The target is small ribosomal subunit protein uS5 from Bacillota.

Target sequence: MARKQDRRQNRRQQEPESEFKEKLVAVNRVSKTVKGGRNIRFSALVVIGDEAGRVGAGVGKAVEIPEAIRKAVQDAKKHLINVPLKDTTIPHQAEGYFGTSKVVLLPAEEGAGVIAGGAARAVLELAGIRDIRTKSFGSSNPVNTVKATVEGLKLLRSAEHVARLRGKTVEEILG

Starting nanobody, numbered sequentially along the chain: EVQLVESGGGVVQPGGSLRLSCVASRIIFSFHTTAWYRQTPGNQRDWLATILTGGSTVYADSVKGRFTVSRDNAKNTVYLQMNSLRPEDTALYYCRDEYEGYWGQGTLVTVSS

Here is the predicted structure of the unmutated complex.
């Protein structure tokens, strides 16, 4: 089942072999006490993106680290989002929330760089953002931080998108 | 057809170093997560290290601090730098494409006085 699905999705199509880069944000050992001893598993948090506006995050769990990573990548592919970019930055401020985490996303001038903690940075860089200021509040849990960052990115709208919704030109929106 | 070819194996004294290389046909390593495994006779292959397409690396506890996986995108080559080698590192070493599951033929590393 999984082999045929993988062949249909990836192997025989004319798509590039991979347009997505993958970054491992965290790997955690998860111990579970059961009858007869402890079971050790791993949880992997992965971010994927094309550095051109497509980005996704995923979590995978398995007995072995390579399998957990592979599951996390597949999970990330199911949750890809499109991020509107403005030159090297984002079009406007946004705030993302997940659990007790909040990530504030602020446009920045060219040359500012990606100002973010490591977990949020992975999302932003793989989305193709080169200049942005961020601030994280609440839990520093990497999963929540990554998800909060993604939620903030989902709120972004381009000037072209707003112009289309209002029946105006881009110049009229940028005013 | 996809082919992975390991090289750089050989005989080395305990405490020594070796650098293994993996080159591929029809796979561009910057687009494929790649890993190193090793195998001794009569045993399953043991995972050693993985390098993701974005450059992140992760290691098995048994080799952490002694082995380093890296990739040279210009040469389409993945490396395993092995330092502080021990007799128990004697094995056949494989690179593997973790996306489609292709294996190389292996390169033999022998650590002995």
């Amino acid at each position: 089942m999984a082999r045929k699905q993988d062949r249909r999705q990836n192997r025989r199509q004319q798509e590039p072999e991979s347009e997505f880069k993958e970054k491992l944000v965290a790997v955690n050992r998860v111990s579970k006490t059961v009858k007869g001893g402890r079971n050790i598993r791993f949880s992997a948090l992965v971010v994927i993106g094309d550095e051109a506006g497509r980005v996704g995050a995923g979590v995978g769990k398995a007995v072995e680290i390579p399998e957990a990573i592979r599951k996390a990548v597949q999970d990330a592919k199911k949750h890809l989002i499109n991020v509107p970019l403005k030159d090297t930055t984002i079009p406007h401020q946004a705030e993302g929330y997940f659990g007790t985490s909040k990530v504030v996303l602020l446009p920045a001038e060219e040359g500012a760089g990606v100002i973010a903690g490591g977990a949020a940075r992975a999302v932003l860089e793989l989305a193709g953002i080169r200049d942005i200021r961020t601030k994280s509040f609440g839990s520093s849990n990497p999963v929540n931080t990554v998800k909060a960052t993604v939620e903030g990115l989902k709120l972004l709208r381009s000037a072209e998108h707003v112009a289309r919704l209002r029946g105006k030109t881009v110049e009229e929106i940028l005013g | 057809e996809v082919q992975l070819v390991e090289s750089g194996g050989g005989v080395v004294q305990p405490g020594g170093s070796l650098r293994l290389s993996c080159v591929a046909s029809r796979i561009i390593f910057s687009f494929h997560t790649t890993a190193w495994y090793r195998q001794t006779p009569g045993n399953q292959r043991d995972w050693l290290a993985t390098i993701l397409t974005g450059g992140s690396t992760v290691y098995a506890d048994s080799v952490k601090g002694r082995f380093t996986v890296s990739r040279d995108n210009a040469k389409n080559t993945v490396y395993l730098q092995m330092n502080s080698l021990r007799p128990e590192d004697t094995a056949l070493y494989y690179c593997r494409d973790e996306y489609e599951g292709y294996w190389g033929q292996g390169t033999l590393v022998t650590v002995s006085s």

All structures and binding effects described here are computed, and none has been measured.

## Candidate 1: His32Asn

His32, in the binder's CDR1, only grazes the target's Glu17. Against the starting design, which serves as the reference, His32Asn likely loses on binding by a wide margin. The variant cannot be placed reliably on the target. So faint a contact hardly explains the loss, though the histidine ring may help shape the loop.

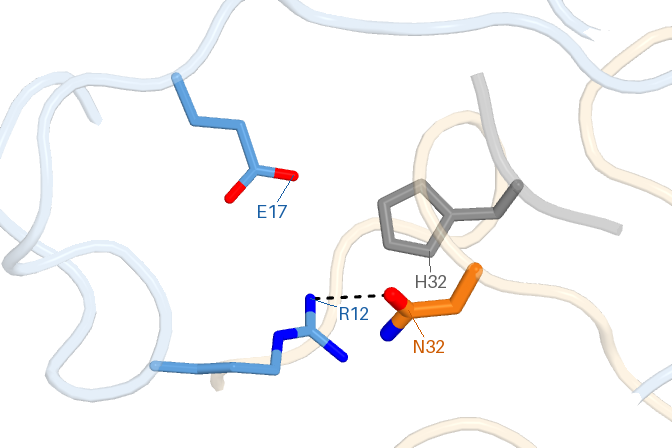
His32Asn near the target's Arg12 and Glu17, with the old side chain in gray, the new one in orange and target residues in blue. Here and below, any dashes link polar atoms that lie close in one sampled model; the text goes by what most predictions agree on, which may be fewer bonds.

## Candidate 2: Gly54Arg

Gly54, in CDR2, forms a backbone-to-backbone hydrogen bond with Glu22, on a strand of the target. Gly54Arg is predicted to weaken binding greatly, and no dependable pose emerges. Where two main chains meet this closely, there may be no room for a long side chain.

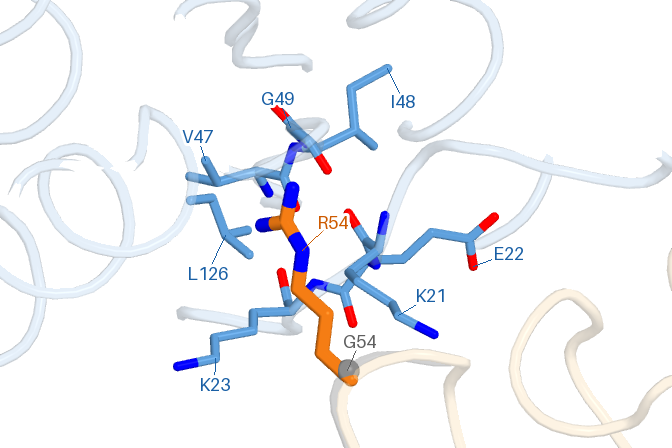
Gly54Arg laid onto the reference pose, with target residues including Lys21, Glu22, Lys23 and Ile48.

## Candidate 3: Ser56Phe

Ser56, also in CDR2, hydrogen-bonds to the backbone of the target's Leu24 and rests against that residue. For binding to the target, Ser56Phe is predicted to be strongly detrimental. Its placement is uncertain, but phenylalanine has no hydroxyl to offer, and its ring plausibly crowds the strand.

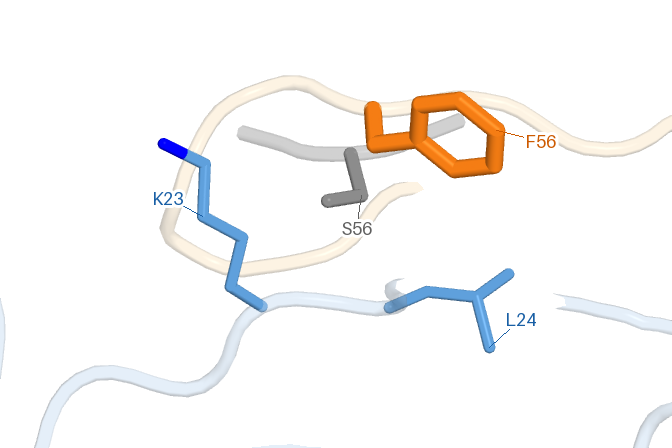
Ser56Phe beside the target's Lys23 and Leu24.

## Candidate 4: Thr53His

The binder's Thr53 makes another CDR2 hydrogen bond to the backbone of the target's Glu22. For Thr53His, the computed binding verdict is very unfavorable, with no trustworthy complex. Histidine can form hydrogen bonds, but its ring probably cannot reach the spot that suits threonine's compact hydroxyl.

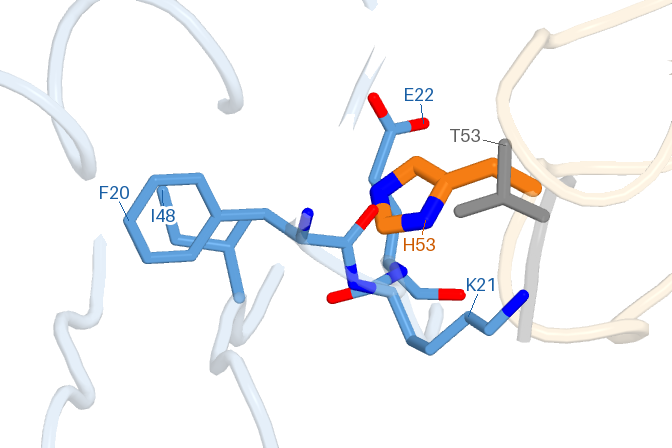
Thr53His laid onto the reference pose, with the target's Phe20, Lys21, Glu22 and Ile48.

## Candidate 5: Ser56Asn

This mutation puts an amide in place of the serine hydroxyl that lies against the target's Leu24 backbone. Against the reference, Ser56Asn likely loses heavily on binding, and its pose is unresolved. Polarity alone is apparently insufficient here, which suggests that serine's size and reach matter.

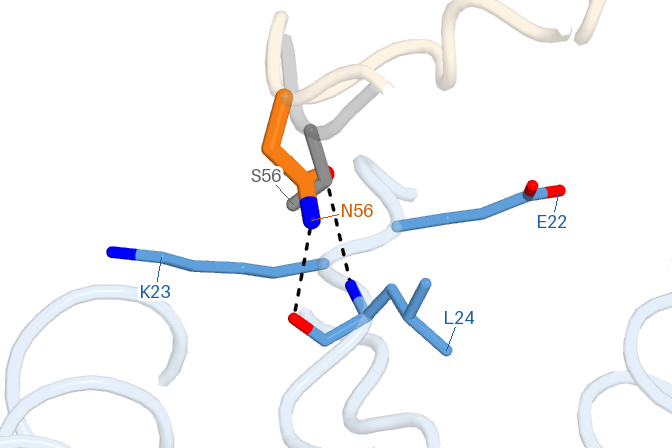
Ser56Asn beside the target's Glu22, Lys23 and Leu24.

## Candidate 6: Ser30Glu

Ser30, in CDR1, has no persistent contact with the target. Ser30Glu sharply weakens predicted binding and leaves no reliable pose. No lost contact accounts for this, although an added negative charge might be unwelcome near the target's acidic stretch from Glu17 to Glu22.

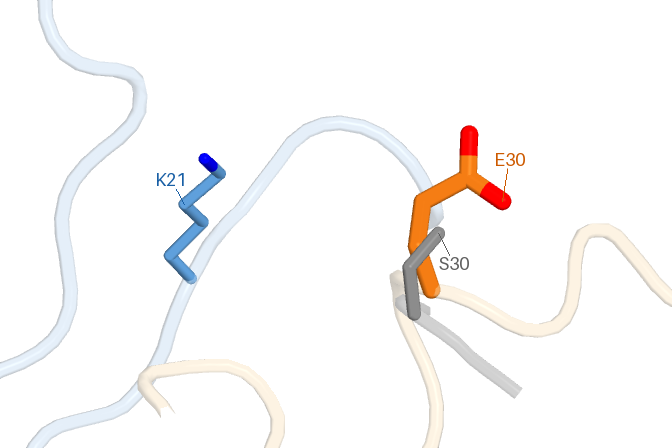
Ser30Glu near the target's Lys21.

## Candidate 7: Ile27Gly and Leu52Glu

Ile27, in CDR1, makes no regular target contact, whereas Leu52, in CDR2, packs against the target's Glu22, Leu24 and Ile69. For binding, Ile27Gly with Leu52Glu is computed to be highly detrimental, and the binder finds no clear position. A carboxylate would sit poorly between an acid and two hydrophobic residues, and glycine may loosen CDR1, but the two effects cannot be separated.

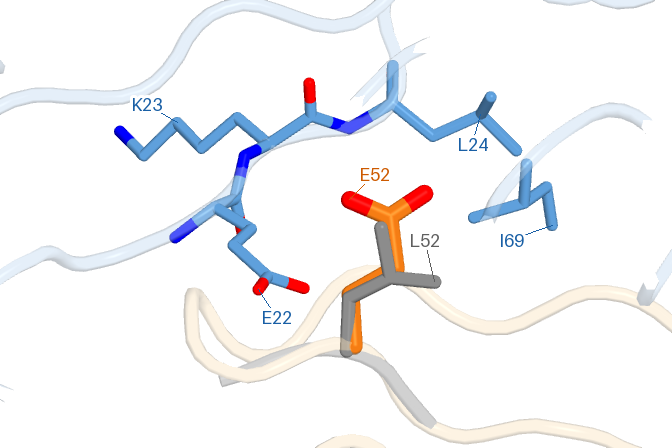
Leu52Glu laid onto the reference pose, with the target's Glu22, Lys23, Leu24 and Ile69.

## Candidate 8: Leu52Ile

Here the binder's Leu52 changes alone, to its isomer, at the patch formed by the target's Glu22, Leu24 and Ile69. The predicted binding verdict on Leu52Ile is strongly unfavorable, without a credible pose. Isoleucine is about as hydrophobic but branches closer to the backbone, so the site seems to select for shape.

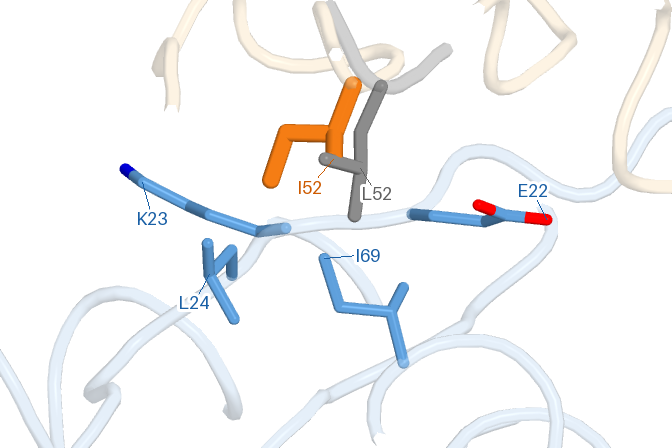
Leu52Ile among the target's Glu22, Lys23, Leu24 and Ile69.

## Candidate 9: Ser30Arg and Tyr99Gln

The binder's Ser30 has no lasting target contact, and Tyr99, in CDR3, just brushes the target's Lys77. Against the reference, Ser30Arg with Tyr99Gln likely wins on binding, and this candidate becomes the new reference.

The pose shifts, leaving Arg30 in faint contact with the target's Glu19 and Gln99 without a steady partner. The binder's Phe31 now packs against Glu19, and its Glu98 forms a salt bridge with the target's Arg70, though its Arg96 also comes near that positive charge. The gain may lie in this rearrangement. Arginine could suit the acidic surroundings that glutamate apparently does not, but neither mutation can be credited alone.

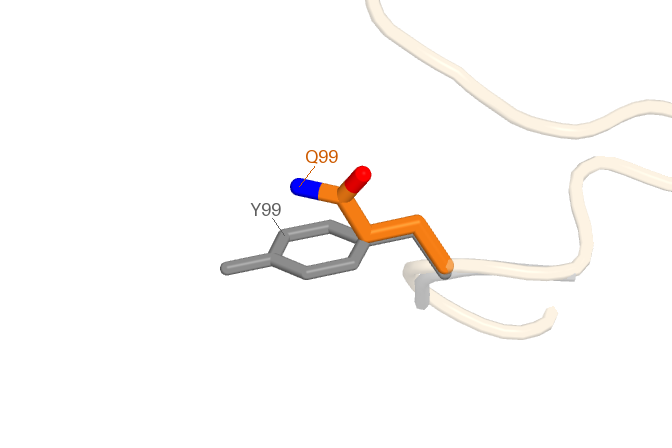
Tyr99Gln, with the old binder laid onto the new pose and no target residue close enough to draw.

## Candidate 10: Gly54Lys

The binder's Gly54 still pairs its backbone with that of the target's Glu22. Gly54Lys is expected to weaken binding severely, and no convincing complex forms. As with arginine, the nearby acid offers no apparent rescue. The site may need glycine's small size or backbone freedom, although both replacements also add positive charge.

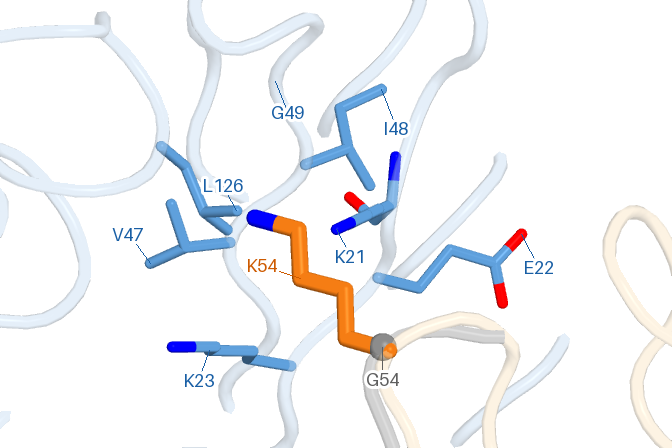
Gly54Lys laid onto the reference pose, with target residues including Lys21, Glu22, Lys23 and Ile48.

## Candidate 11: Ser56Met

Methionine replaces the binder's Ser56, which both touches the target's Leu24 and bonds to its backbone. For predicted binding, Ser56Met is very detrimental, and the pose is indeterminate. Aromatic, amide and flexible nonpolar side chains all fare badly here, consistent with a need for a small hydroxyl group.

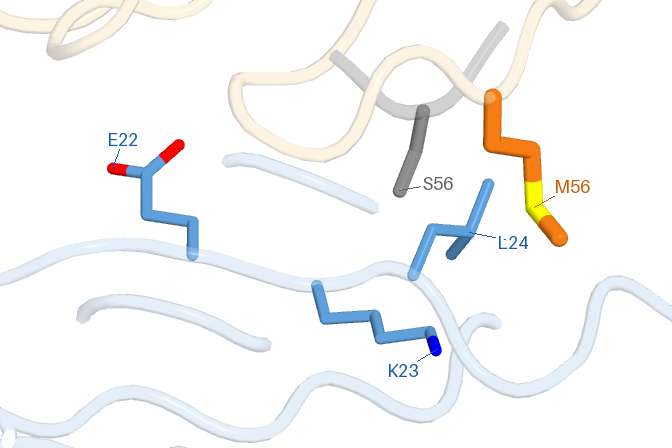
Ser56Met beside the target's Glu22, Lys23 and Leu24.

## Candidate 12: Thr53Gly and Ser56Lys

The binder's Thr53 and Ser56 hydrogen-bond to the target backbone at Glu22 and Leu24, respectively. Looking at Thr53Gly with Ser56Lys, the modelled binding verdict is deeply unfavorable, with no secure placement. Removing both hydroxyls probably undoes the hold on the strand, though each mutation's share is unknown.

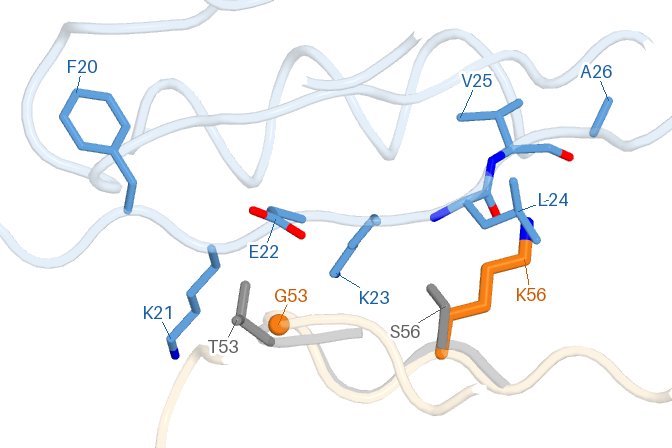
Thr53Gly and Ser56Lys laid onto the reference pose, along the target's Phe20 to Ala26.

## Candidate 13: Glu100Lys

Glu100, in CDR3, has no consistent partner on the target. Against the reference, Glu100Lys likely wins on binding and is carried forward alongside Arg30 and Gln99. The pose shifts, yet Lys100 also lacks a steady partner, so direct contacts do not explain the gain. The charge reversal may act through longer-range electrostatics or the conformation of the loop.

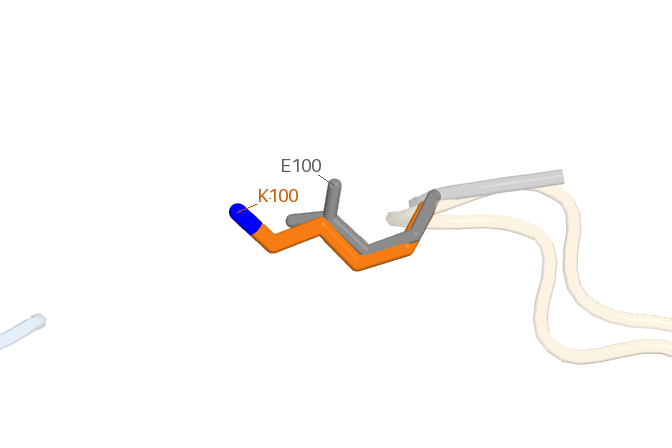
Glu100Lys, with no target residue close enough to draw.

## Candidate 14: Thr53Ile and Ser56Pro

These mutations replace the two CDR2 hydroxyl residues that bond to the backbone of the target's Glu22 and Leu24. Together, Thr53Ile and Ser56Pro greatly weaken computed binding, and no pose can be trusted. Isoleucine keeps threonine's branching without its hydroxyl, while proline constrains the backbone and lacks an amide hydrogen. Either could disturb the fit to the strand.

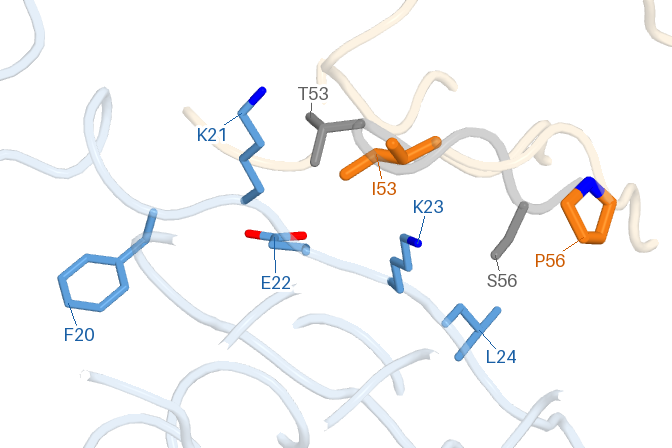
Thr53Ile and Ser56Pro along the target's Phe20 to Leu24.

## Candidate 15: Phe31Thr and Leu52Phe

In the reference, Phe31 of CDR1 lies against the target's Glu19, and Leu52 against Glu22, Leu24 and Ile69. For binding to the target, Phe31Thr with Leu52Phe is predicted to be strongly detrimental.

Thr31 hydrogen-bonds to the backbone of the target's Glu17 and packs against Glu17 and Ser18. Phe52 keeps leucine's three partners, and the binder's Thr53 gains contact with Lys21. However, the binder's Ser56 loses its packing against Leu24, and its Val58 loses Ile65. The larger ring may pry CDR2 away from this hydrophobic patch, although Thr31 could also be responsible.

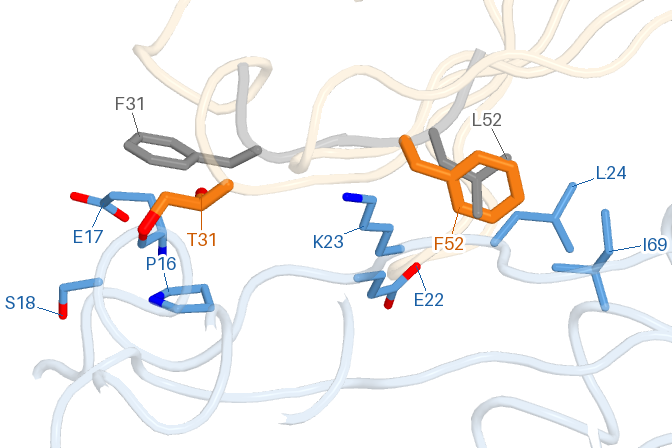
Phe31Thr and Leu52Phe, with target residues including Glu17, Ser18, Glu22, Leu24 and Ile69.

## Candidate 16: Arg96Asp

The binder's Arg96, in CDR3, sits close to the like charge of the target's Arg70. For Arg96Asp, the predicted binding verdict is unfavorable, though less so than for the other losing candidates. The pose shifts, and Asp96 forms a salt bridge with the target's Lys4 instead of pairing with Arg70. Removing an apparent repulsion brings no net benefit, perhaps because Arg96 helps organize CDR3.

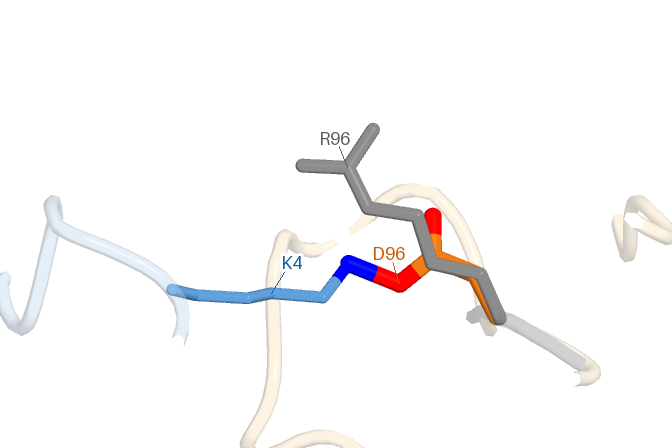
Arg96Asp and the target's Lys4, with the old binder laid onto the new pose.

## Candidate 17: Phe31Leu

This mutation replaces only the binder's Phe31, whose ring rests on the target's Glu19. Against the reference, Phe31Leu likely wins on binding by a wide margin and is kept. Leu31 has no stable target contact, and the binder's Leu52 no longer packs against Ile69, so the contacts do not explain the improvement. A smaller but still hydrophobic side chain may let CDR1 settle more comfortably.

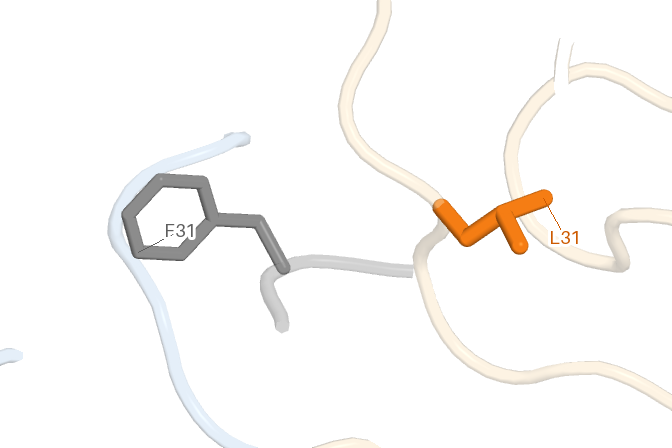
Phe31Leu, with the old binder laid onto the new pose and no target residue close enough to draw.

## What the target wants from a binder

Candidate 17 is the best design overall, carrying Ser30Arg, Phe31Leu, Tyr99Gln and Glu100Lys. It is predicted to bind far better than the starting nanobody, through a confidently modelled interface.

Final sequence: EVQLVESGGGVVQPGGSLRLSCVASRIIFRLHTTAWYRQTPGNQRDWLATILTGGSTVYADSVKGRFTVSRDNAKNTVYLQMNSLRPEDTALYYCRDEQKGYWGQGTLVTVSS

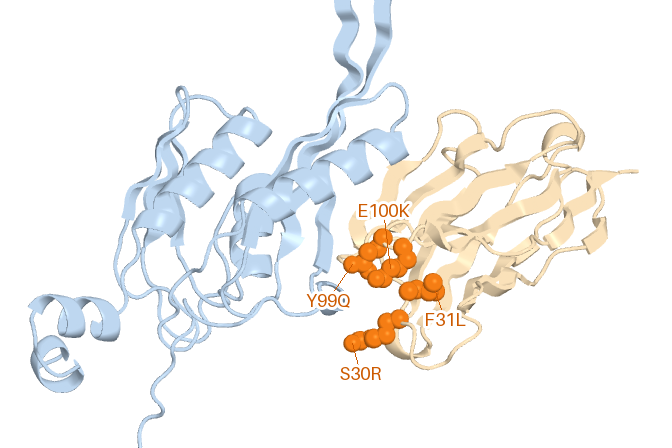
The final complex, with the target in pale blue, the binder in pale orange and the side chains that differ from the start as orange spheres.

The predictions favor a close fit of CDR2 to the target strand from Glu22 to Leu24. That means leucine at binder position 52 to pack against those residues, glycine at 54 to pair backbones, and the small hydroxyl residues Thr53 and Ser56 to bond to the target's main chain.

Around this core, the binder's Thr33 hydrogen-bonds to Glu22, Val58 covers Leu24 and Ile65, framework Trp47 lies on the helical Ile65 and Pro66, and Glu98 pairs with Arg70. These positions are never varied, so their roles rest on modelled contacts alone.

The predicted gains come from the periphery, with leucine at binder position 31, lysine at 100, and Arg30 together with Gln99. The predictions argue against added bulk or charge in CDR2, loss of its hydroxyls, and even isoleucine at 52. They also disfavor asparagine at 32 and acidic residues at 30 or 96, even when the latter brings a new salt bridge.